Designing a nanobody against an Actinomycetota GAF domain-containing protein

Target, a GAF domain-containing protein from Actinomycetota: MLGLRRKRKDDVDAQVVLENLQRLEAVNATHLIGSEPRPEFDDLAEKASDALRAPMAFLSIVTADRTHLVGAAGLDGELEEVRQVACEESYCQHVVAFDDVLVVDNALADSLVADHPATADGVRAYLGVPIRKNGHTIGSFCVVDRKPRRWTDRNLATLEALAAQVTEAIG

Starting nanobody, numbered sequentially along its chain: QVQLVESGGGLVQAEGSLRLSCLVSGDLFSKSGAGWYRQAPGKQREFVARITSLGITYYADSVRGRFTISKDNSKKTLYLQMGSLQPEDTAVYYCRLGLFTDYWGQGTQVTVSS

Backbone model:
Amino acid sequence: MLGLRRKRKDDVDAQVVLENLQRLEAVNATHLIGSEPRPEFDDLAEKASDALRAPMAFLSIVTADRTHLVGAAGLDGELEEVRQVACEESYCQHVVAFDDVLVVDNALADSLVADHPATADGVRAYLGVPIRKNGHTIGSFCVVDRKPRRWTDRNLATLEALAAQVTEAIG
Amino acid sequence: QVQLVESGGGLVQAEGSLRLSCLVSGDLFSKSGAGWYRQAPGKQREFVARITSLGITYYADSVRGRFTISKDNSKKTLYLQMGSLQPEDTAVYYCRLGLFTDYWGQGTQVTVSS
Repeated sequence: MLGLRRKRKDDVDAQVVLENLQRLEAVNATHLIGSEPRPEFDDLAEKASDALRAPMAFLSIVTADRTHLVGAAGLDGELEEVRQVACEESYCQHVVAFDDVLVVDNALADSLVADHPATADGVRAYLGVPIRKNGHTIGSFCVVDRKPRRWTDRNLATLEALAAQVTEAIG
Repeated sequence: QVQLVESGGGLVQAEGSLRLSCLVSGDLFSKSGAGWYRQAPGKQREFVARITSLGITYYADSVRGRFTISKDNSKKTLYLQMGSLQPEDTAVYYCRLGLFTDYWGQGTQVTVSS
């Protein structure tokens, strides 16, 4: 289980990072918030879901208060219709705040997320990598499971390779 | 084991009101979001409303302004107040605990007559 990295900074104020004006300018520069959906991001999410054999995958772009599901696989119900949630309802805020991979094998046993609203809503495993633009972390490319997983170095490498394609597509 | 029991469905005339309740067993209710879905004959189940553990609400466009979702953690009960009901609202209504779970109720029939 070596090689998976998790950055933990107990003194990181996530809201300060999320509200950082230069980061938000990088988010705006993507032109992904409020624009027409681009099916290539759903396709990349589907590839991640298939490759990591996880039921859900997302490209999340994170503003100061909302997480926008710009690409998605495995959605049903309101998420397919609405395609956004409050930042407090998604682990993706942590990927942005830490500017690092977030590895959650078992959410109920992970002190960062055991009491998190997404855990209460049924998330049990998460693997997410930062998506960056102009030197700032603007979101997360992630896979999600309703059951605990043991994420491997190969899983992470696969997700990072697909995330590079996401970054290329964002421009 | 989580169990969800809906009640409050029935027959109502157009422009009428109903209040649905969903009683949820177990300790997860106060920590979880919860929502209502509906399924009319021959249609796919569709989202109606959701309230998160933080109290944020989401509504389908077809019900916004007419329906209100709420939860009472002390009673472990999710509510859907339905007003200005129309025949198109006729469906089996299901509650769900969480967003990514398989915890569904058995459903309660709402029938709106013209």

Every structure and every effect on binding here is a computational prediction, not a measurement.

1. Q: In the nanobody's CDR3, L99 rests against target L79 and D121 and shares a backbone hydrogen bond with D121. What does L99H do?

A: The modelled interaction gets weaker, so the starting design stays. The variant has no reliable binding position, perhaps because polar histidine suits target L79 less well than leucine does.

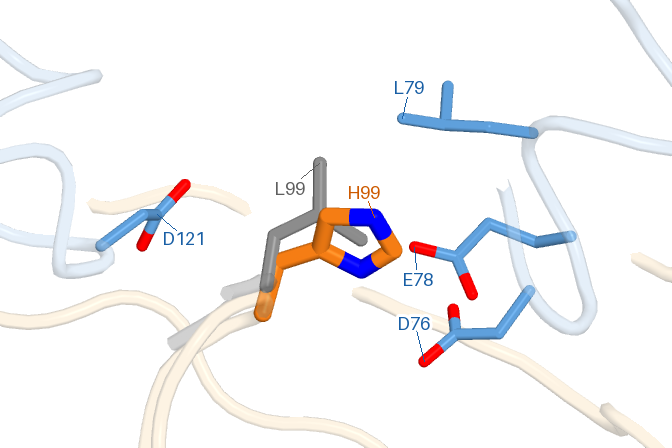
L99H near target E78, L79 and D121, with the old side chain gray, the new one orange and target residues blue. Each close-up shows one of several predicted models, with close polar atoms joined by dashes; the text follows the consensus of the predictions, so the two can differ.

2. Q: G98, also in CDR3, only grazes target D121. How does G98E fare?

A: It scores below the starting design and cannot be placed with confidence. A new negative charge would plausibly be repelled by target D121, though losing glycine's compactness may also matter.

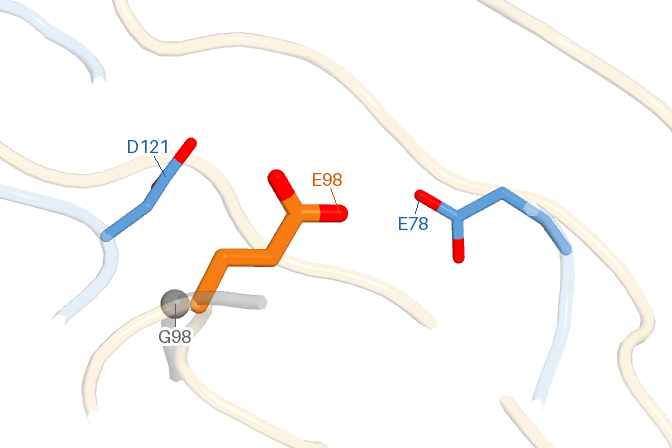
G98E overlaid on the earlier design's pose, with target E78 and D121.

3. Q: Beside nanobody G98 and L99, which meet target D121, F100 nestles among target M56, L79 and D121 to V123, its backbone bonding to D121 and R146. What comes of G98L/L99I/F100H?

A: Predicted affinity falls relative to the start. No dependable complex emerges, so contacts cannot show which mutation is responsible.

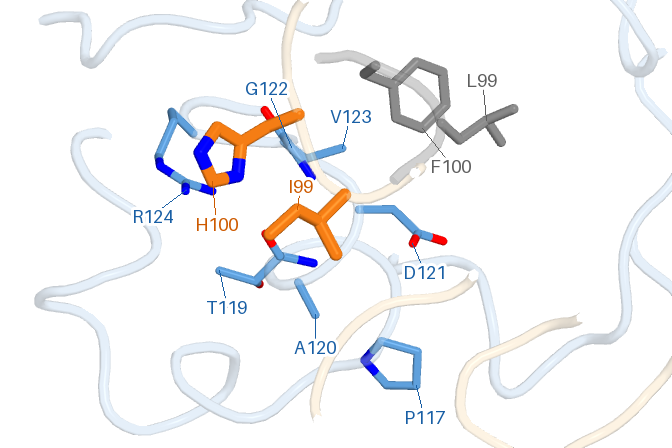
F100H and L99I on the earlier design's pose, near target A120, D121, G122 and V123.

4. Q: R50 in CDR2 forms a salt bridge with target D121. What happens when R50D reverses its charge?

A: The mutation is predicted to be damaging and is dropped. The binding geometry is uncertain, but aspartate probably turns attraction to this acidic surface into repulsion.

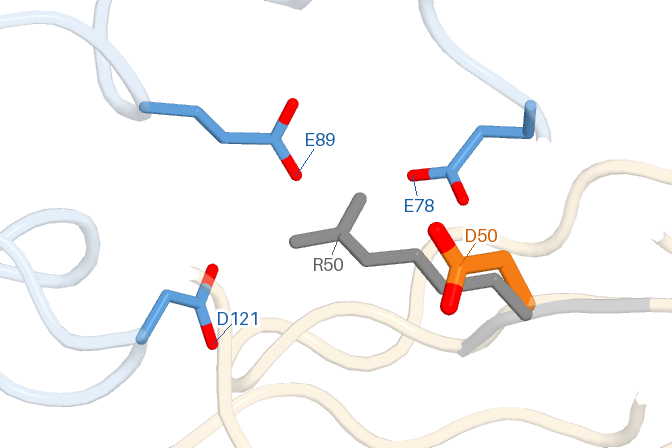
R50D superimposed on the earlier design's pose, with target E78, E89 and D121.

5. Q: The backbone of G33 in CDR1 hydrogen-bonds to target D121. What is the effect of G33R?

A: Predicted affinity decreases from that of the starting design, and the model finds no convincing arrangement. Although its charge complements the target, arginine may be too large here.

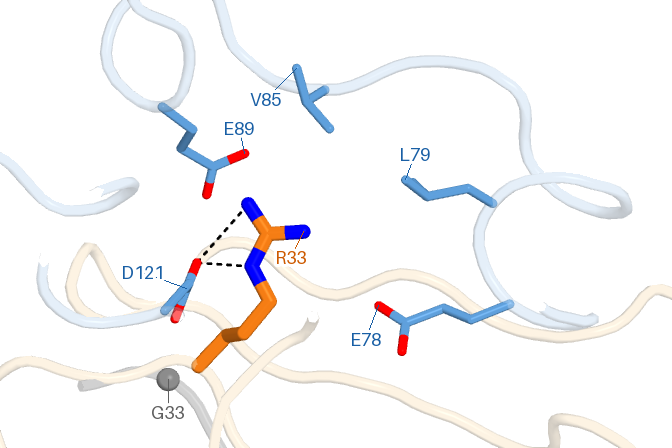
G33R with target E78, L79, V85, E89 and D121.

6. Q: Nanobody G98 brushes target D121, while F100 lies against a patch including target M56, L79 and V123. How does G98A/F100Y compare?

A: It scores below the start, which remains the best design so far. With no trustworthy placement, the cost cannot be assigned to either the added methyl or the added hydroxyl.

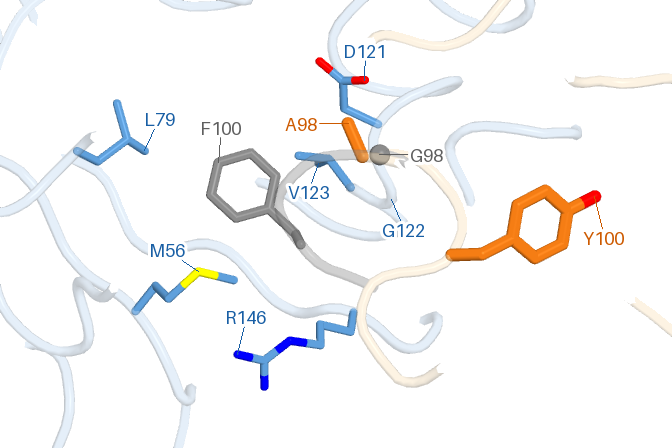
F100Y and G98A on the earlier design's pose, with target M56, L79, D121 and V123.

7. Q: Nanobody G33 bonds to target D121 through its backbone alone. What does G33S change?

A: Predicted affinity rises sharply, making this the best design so far. Serine keeps the backbone bond and adds a side-chain hydrogen bond to D121. Nanobody R50 gains a salt bridge with target E89, while nanobody Y37 and T52 lose hydrogen bonds to target E78 and E89, and L54 leaves target P117. A small polar group seems to fit where arginine does not.

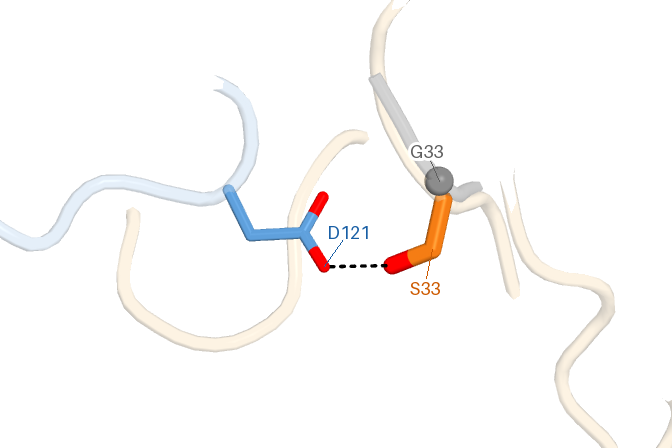
G33S beside target D121.

8. Q: S32 in CDR1 hydrogen-bonds to the backbone of target A120. Y58 in CDR2 covers target V82, V85 and E89, bonding to E89 and the A86 backbone. What follows from S32G/Y58G?

A: The modelled interaction is weaker than with G33S alone. G32 only skims the target and G58 makes no lasting contact. Nanobody T52 and L54 pick up contacts with target E89, but R50 loses its salt bridge there. Removing either side chain could explain the decline.

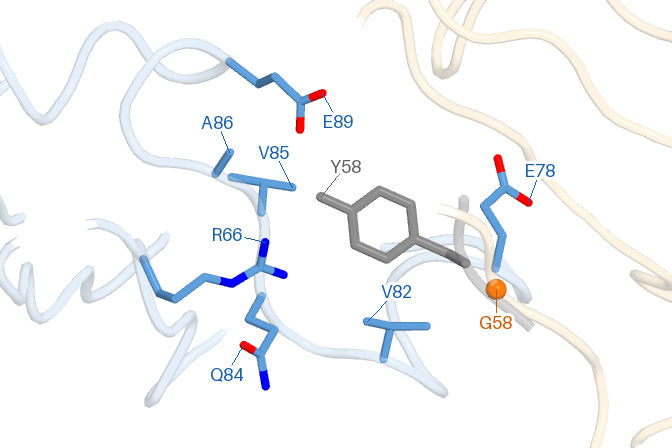
Y58G with target V82, V85, A86 and E89.

9. Q: L54 in CDR2 leans on target E88. In CDR3, F100 fills the patch around target M56 and L79, and T101 lightly meets target D121 and G122. What about L54R/F100L/T101K?

A: This design scores far below the best design so far. R54 shifts to target P117, and L100 loses touch with target L79. K101 bonds to the target A120 backbone but sits near positively charged target R124. That repulsion may contribute, although the mutations are not separated.

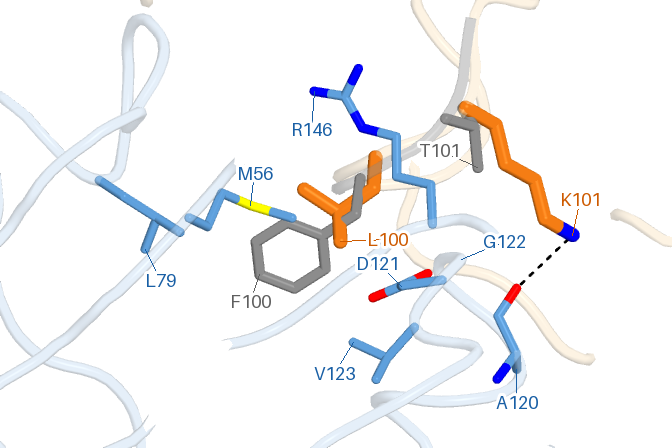
F100L and T101K with target M56, L79, A120, D121 and G122.

10. Q: In CDR3, R96 forms a salt bridge with target D76, L99 contacts target L79 and D121, and T101 grazes target D121 and G122. Where does R96K/L99G/T101I lead?

A: Predicted affinity falls steeply, and G33S alone stays ahead. The complex is too uncertain to read. Losing leucine's nonpolar surface is one possible cause, but any of the three mutations could matter.

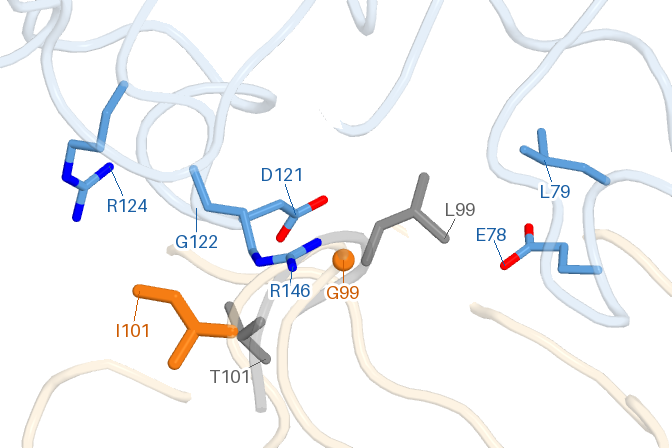
L99G and T101I near target L79, D121, G122 and R124.

11. Q: S53 in CDR2 makes only glancing contact with target P117. Does S53E make a difference?

A: It is predicted to be damaging, so serine stays. The glutamate finds no steady partner. Contacts do not explain the loss, though extra negative charge may be unwelcome near an acidic site.

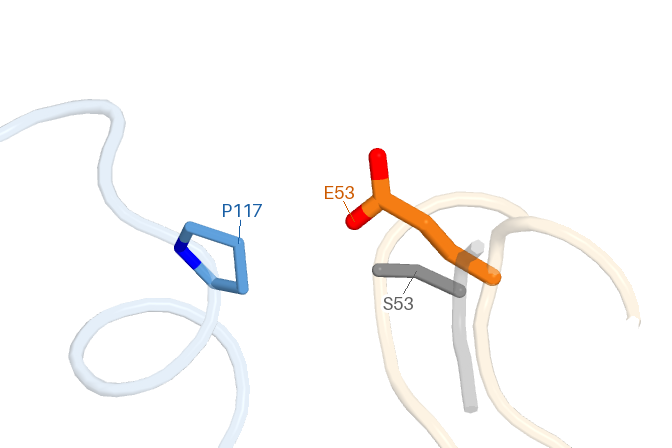
S53E with target P117.

12. Q: Nanobody L54 lies against target E88. What happens when L54G removes its side chain?

A: Predicted affinity increases, and G33S/L54G becomes the best design so far. Glycine hardly reaches E88, so no new contact accounts for the gain. It may relieve an awkward pairing of leucine with a charged group, or let CDR2 turn more easily.

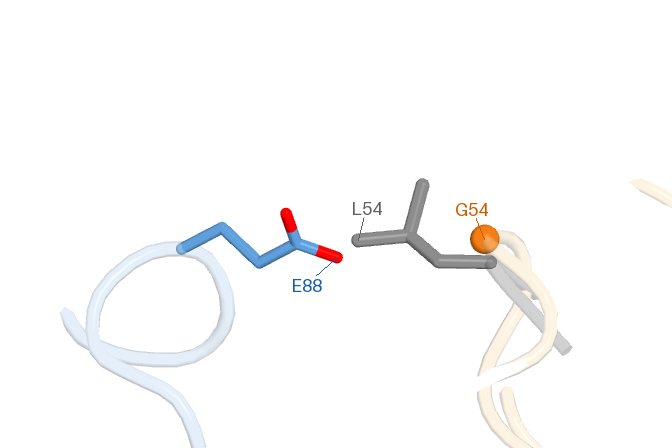
L54G beside target E88.

13. Q: Nanobody S32 hydrogen-bonds to the backbone of target A120. How does S32L fare?

A: The modelled interaction gets much weaker, and the design is set aside. Leucine presses against target A120 and D121 without that bond. Nanobody S33 loses its bonds to D121, and Y58 trades a hydrogen bond to target R66 for simple contact. New bonds from nanobody T52 and G54 to target E88 apparently do not compensate in this sequence.

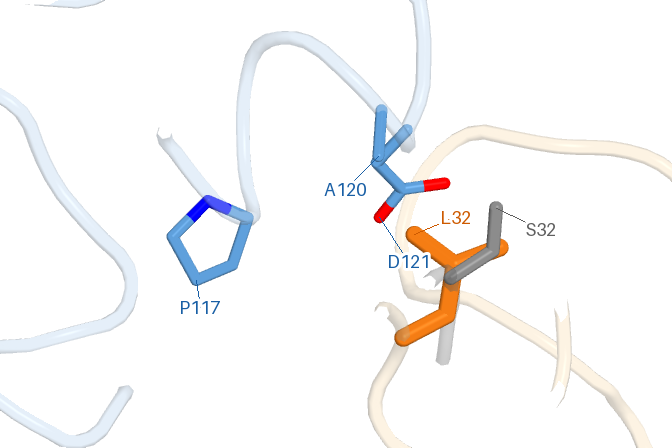
S32L with target P117, A120 and D121.

14. Q: Nanobody S32 bonds to target A120, and T101 skims target D121 and G122. Nanobody Y58 lies over target V85 and E89 and bonds to R66, A86 and E89. What does S32L/Y58F/T101V do?

A: It scores above G33S/L54G, and all three mutations are carried forward. L32 contacts target A120 and D121, F58 rests on target Q84 and V85, and V101 meets D121 and bonds to it through the backbone. Nanobody K31, R50 and T52 gain contacts with target A120, Q84 and E88, respectively, while S33 loses its bonds to target D121 and R96 its salt bridge to target D76. Since S32L alone is strongly unfavorable, Y58F, T101V or both must make the difference, perhaps by supporting a shifted fit.

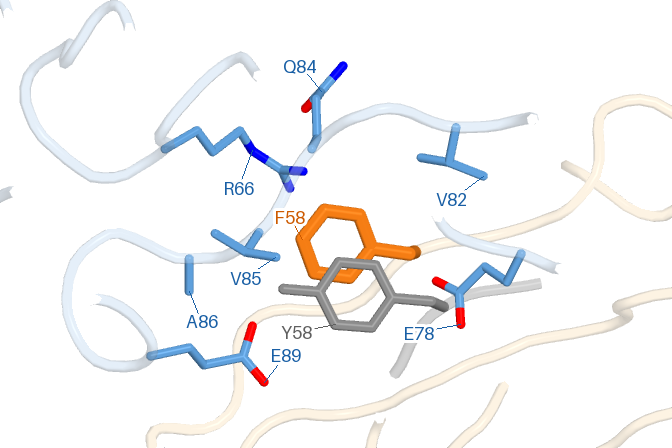
Y58F with target R66, Q84, V85, A86 and E89.

15. Q: T52 in CDR2 touches target A86 and E89 and hydrogen-bonds to E88. Nanobody F100 sits against target M56, L79 and D121, with a backbone bond to D121. What is the result of T52S/F100L?

A: The pair is predicted to be advantageous and joins the best design so far. S52 keeps the E88 bond and E89 contact. L100 gives up L79, retains M56 and D121, and adds a backbone bond to target R146, while nanobody I56 reaches target R66. Smaller side chains may let the loops settle closer, but neither mutation can be credited alone.

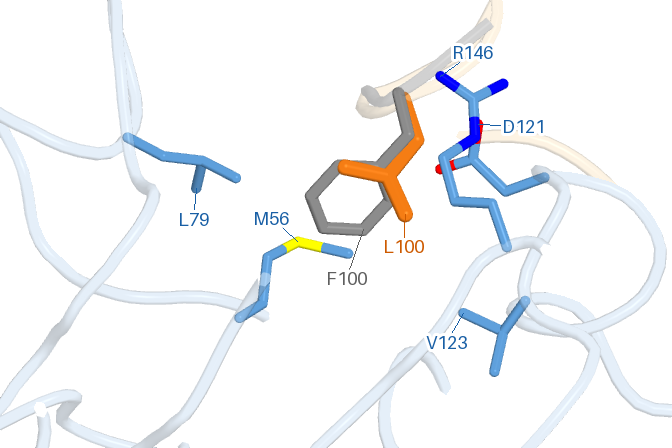
F100L with target M56, L79, D121 and R146.

16. Q: Nanobody S33 now hydrogen-bonds to target E89. What happens when S33A removes the hydroxyl?

A: The mutation is predicted to be tolerated, scoring about level with the best design so far, which keeps serine. Alanine scarcely contacts E89, suggesting that this hydrogen bond adds little at this stage.

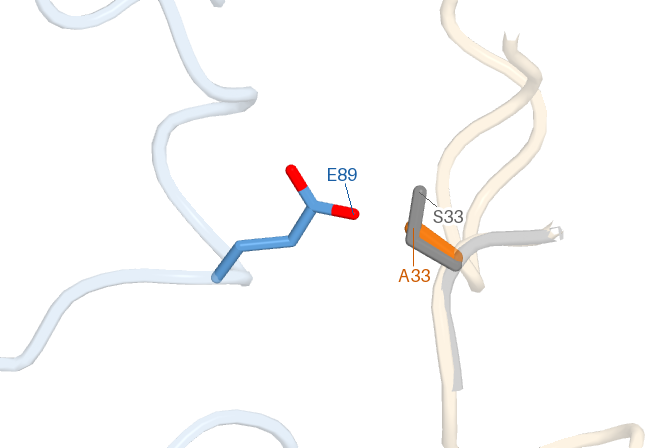
S33A beside target E89.

17. Q: Nanobody S52 bonds to target E88 and touches E89. How does S52L compare?

A: Predicted affinity decreases greatly, so serine is retained. The variant has no credible bound position. Unlike serine and threonine, leucine has no hydroxyl to offer E88, and its bulk probably crowds the two glutamates.

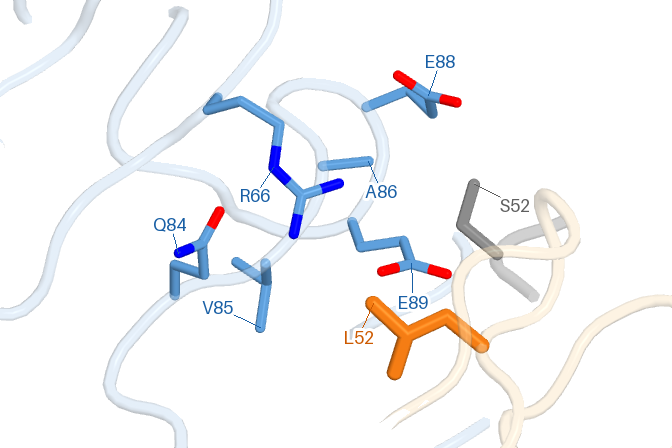
S52L with target A86, E88 and E89.

The best design overall is design 15, carrying S32L/G33S/T52S/L54G/Y58F/F100L/T101V. It scores far above the start, and its interface is predicted with confidence.

Final nanobody: QVQLVESGGGLVQAEGSLRLSCLVSGDLFSKLSAGWYRQAPGKQREFVARISSGGITFYADSVRGRFTISKDNSKKTLYLQMGSLQPEDTAVYYCRLGLLVDYWGQGTQVTVSS

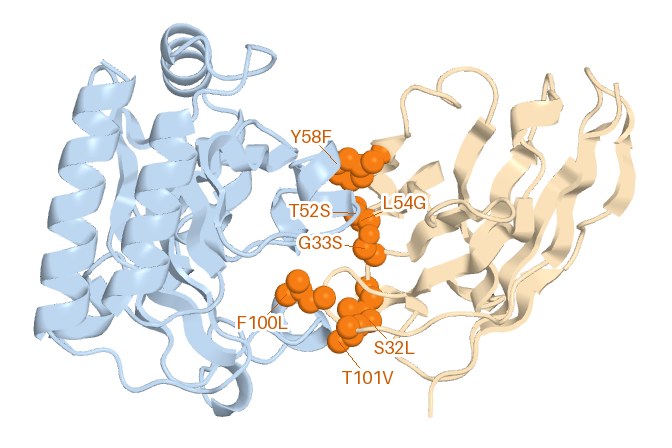
The whole final complex, with the target pale blue, the nanobody pale orange and side chains that differ from the start as orange spheres.

The predictions favor a binder that meets this acidic site with a well-placed positive charge and small hydrogen-bonding residues. Nanobody R50 forms salt bridges with target E78 and E89, while framework Y37 and F47 also contact E78. Target E88 is best served by a small hydroxyl-bearing residue at nanobody position 52 and glycine at 54. Position 33 suits serine or, in the final setting, alanine.

Around these, the predictions favor nonpolar nanobody side chains: F58 on target Q84 and V85, L32 on target A120 and D121, and L100 on target M56. The backbone of nanobody residues 99 to 101 holds target D121. These choices depend on their setting, since L32 is favored only in designs that also carry F58 and V101.

The predictions argue against acidic residues at nanobody positions 50, 53 and 98, against bulky ones such as arginine at 33 or leucine at 52, and against histidine in place of L99.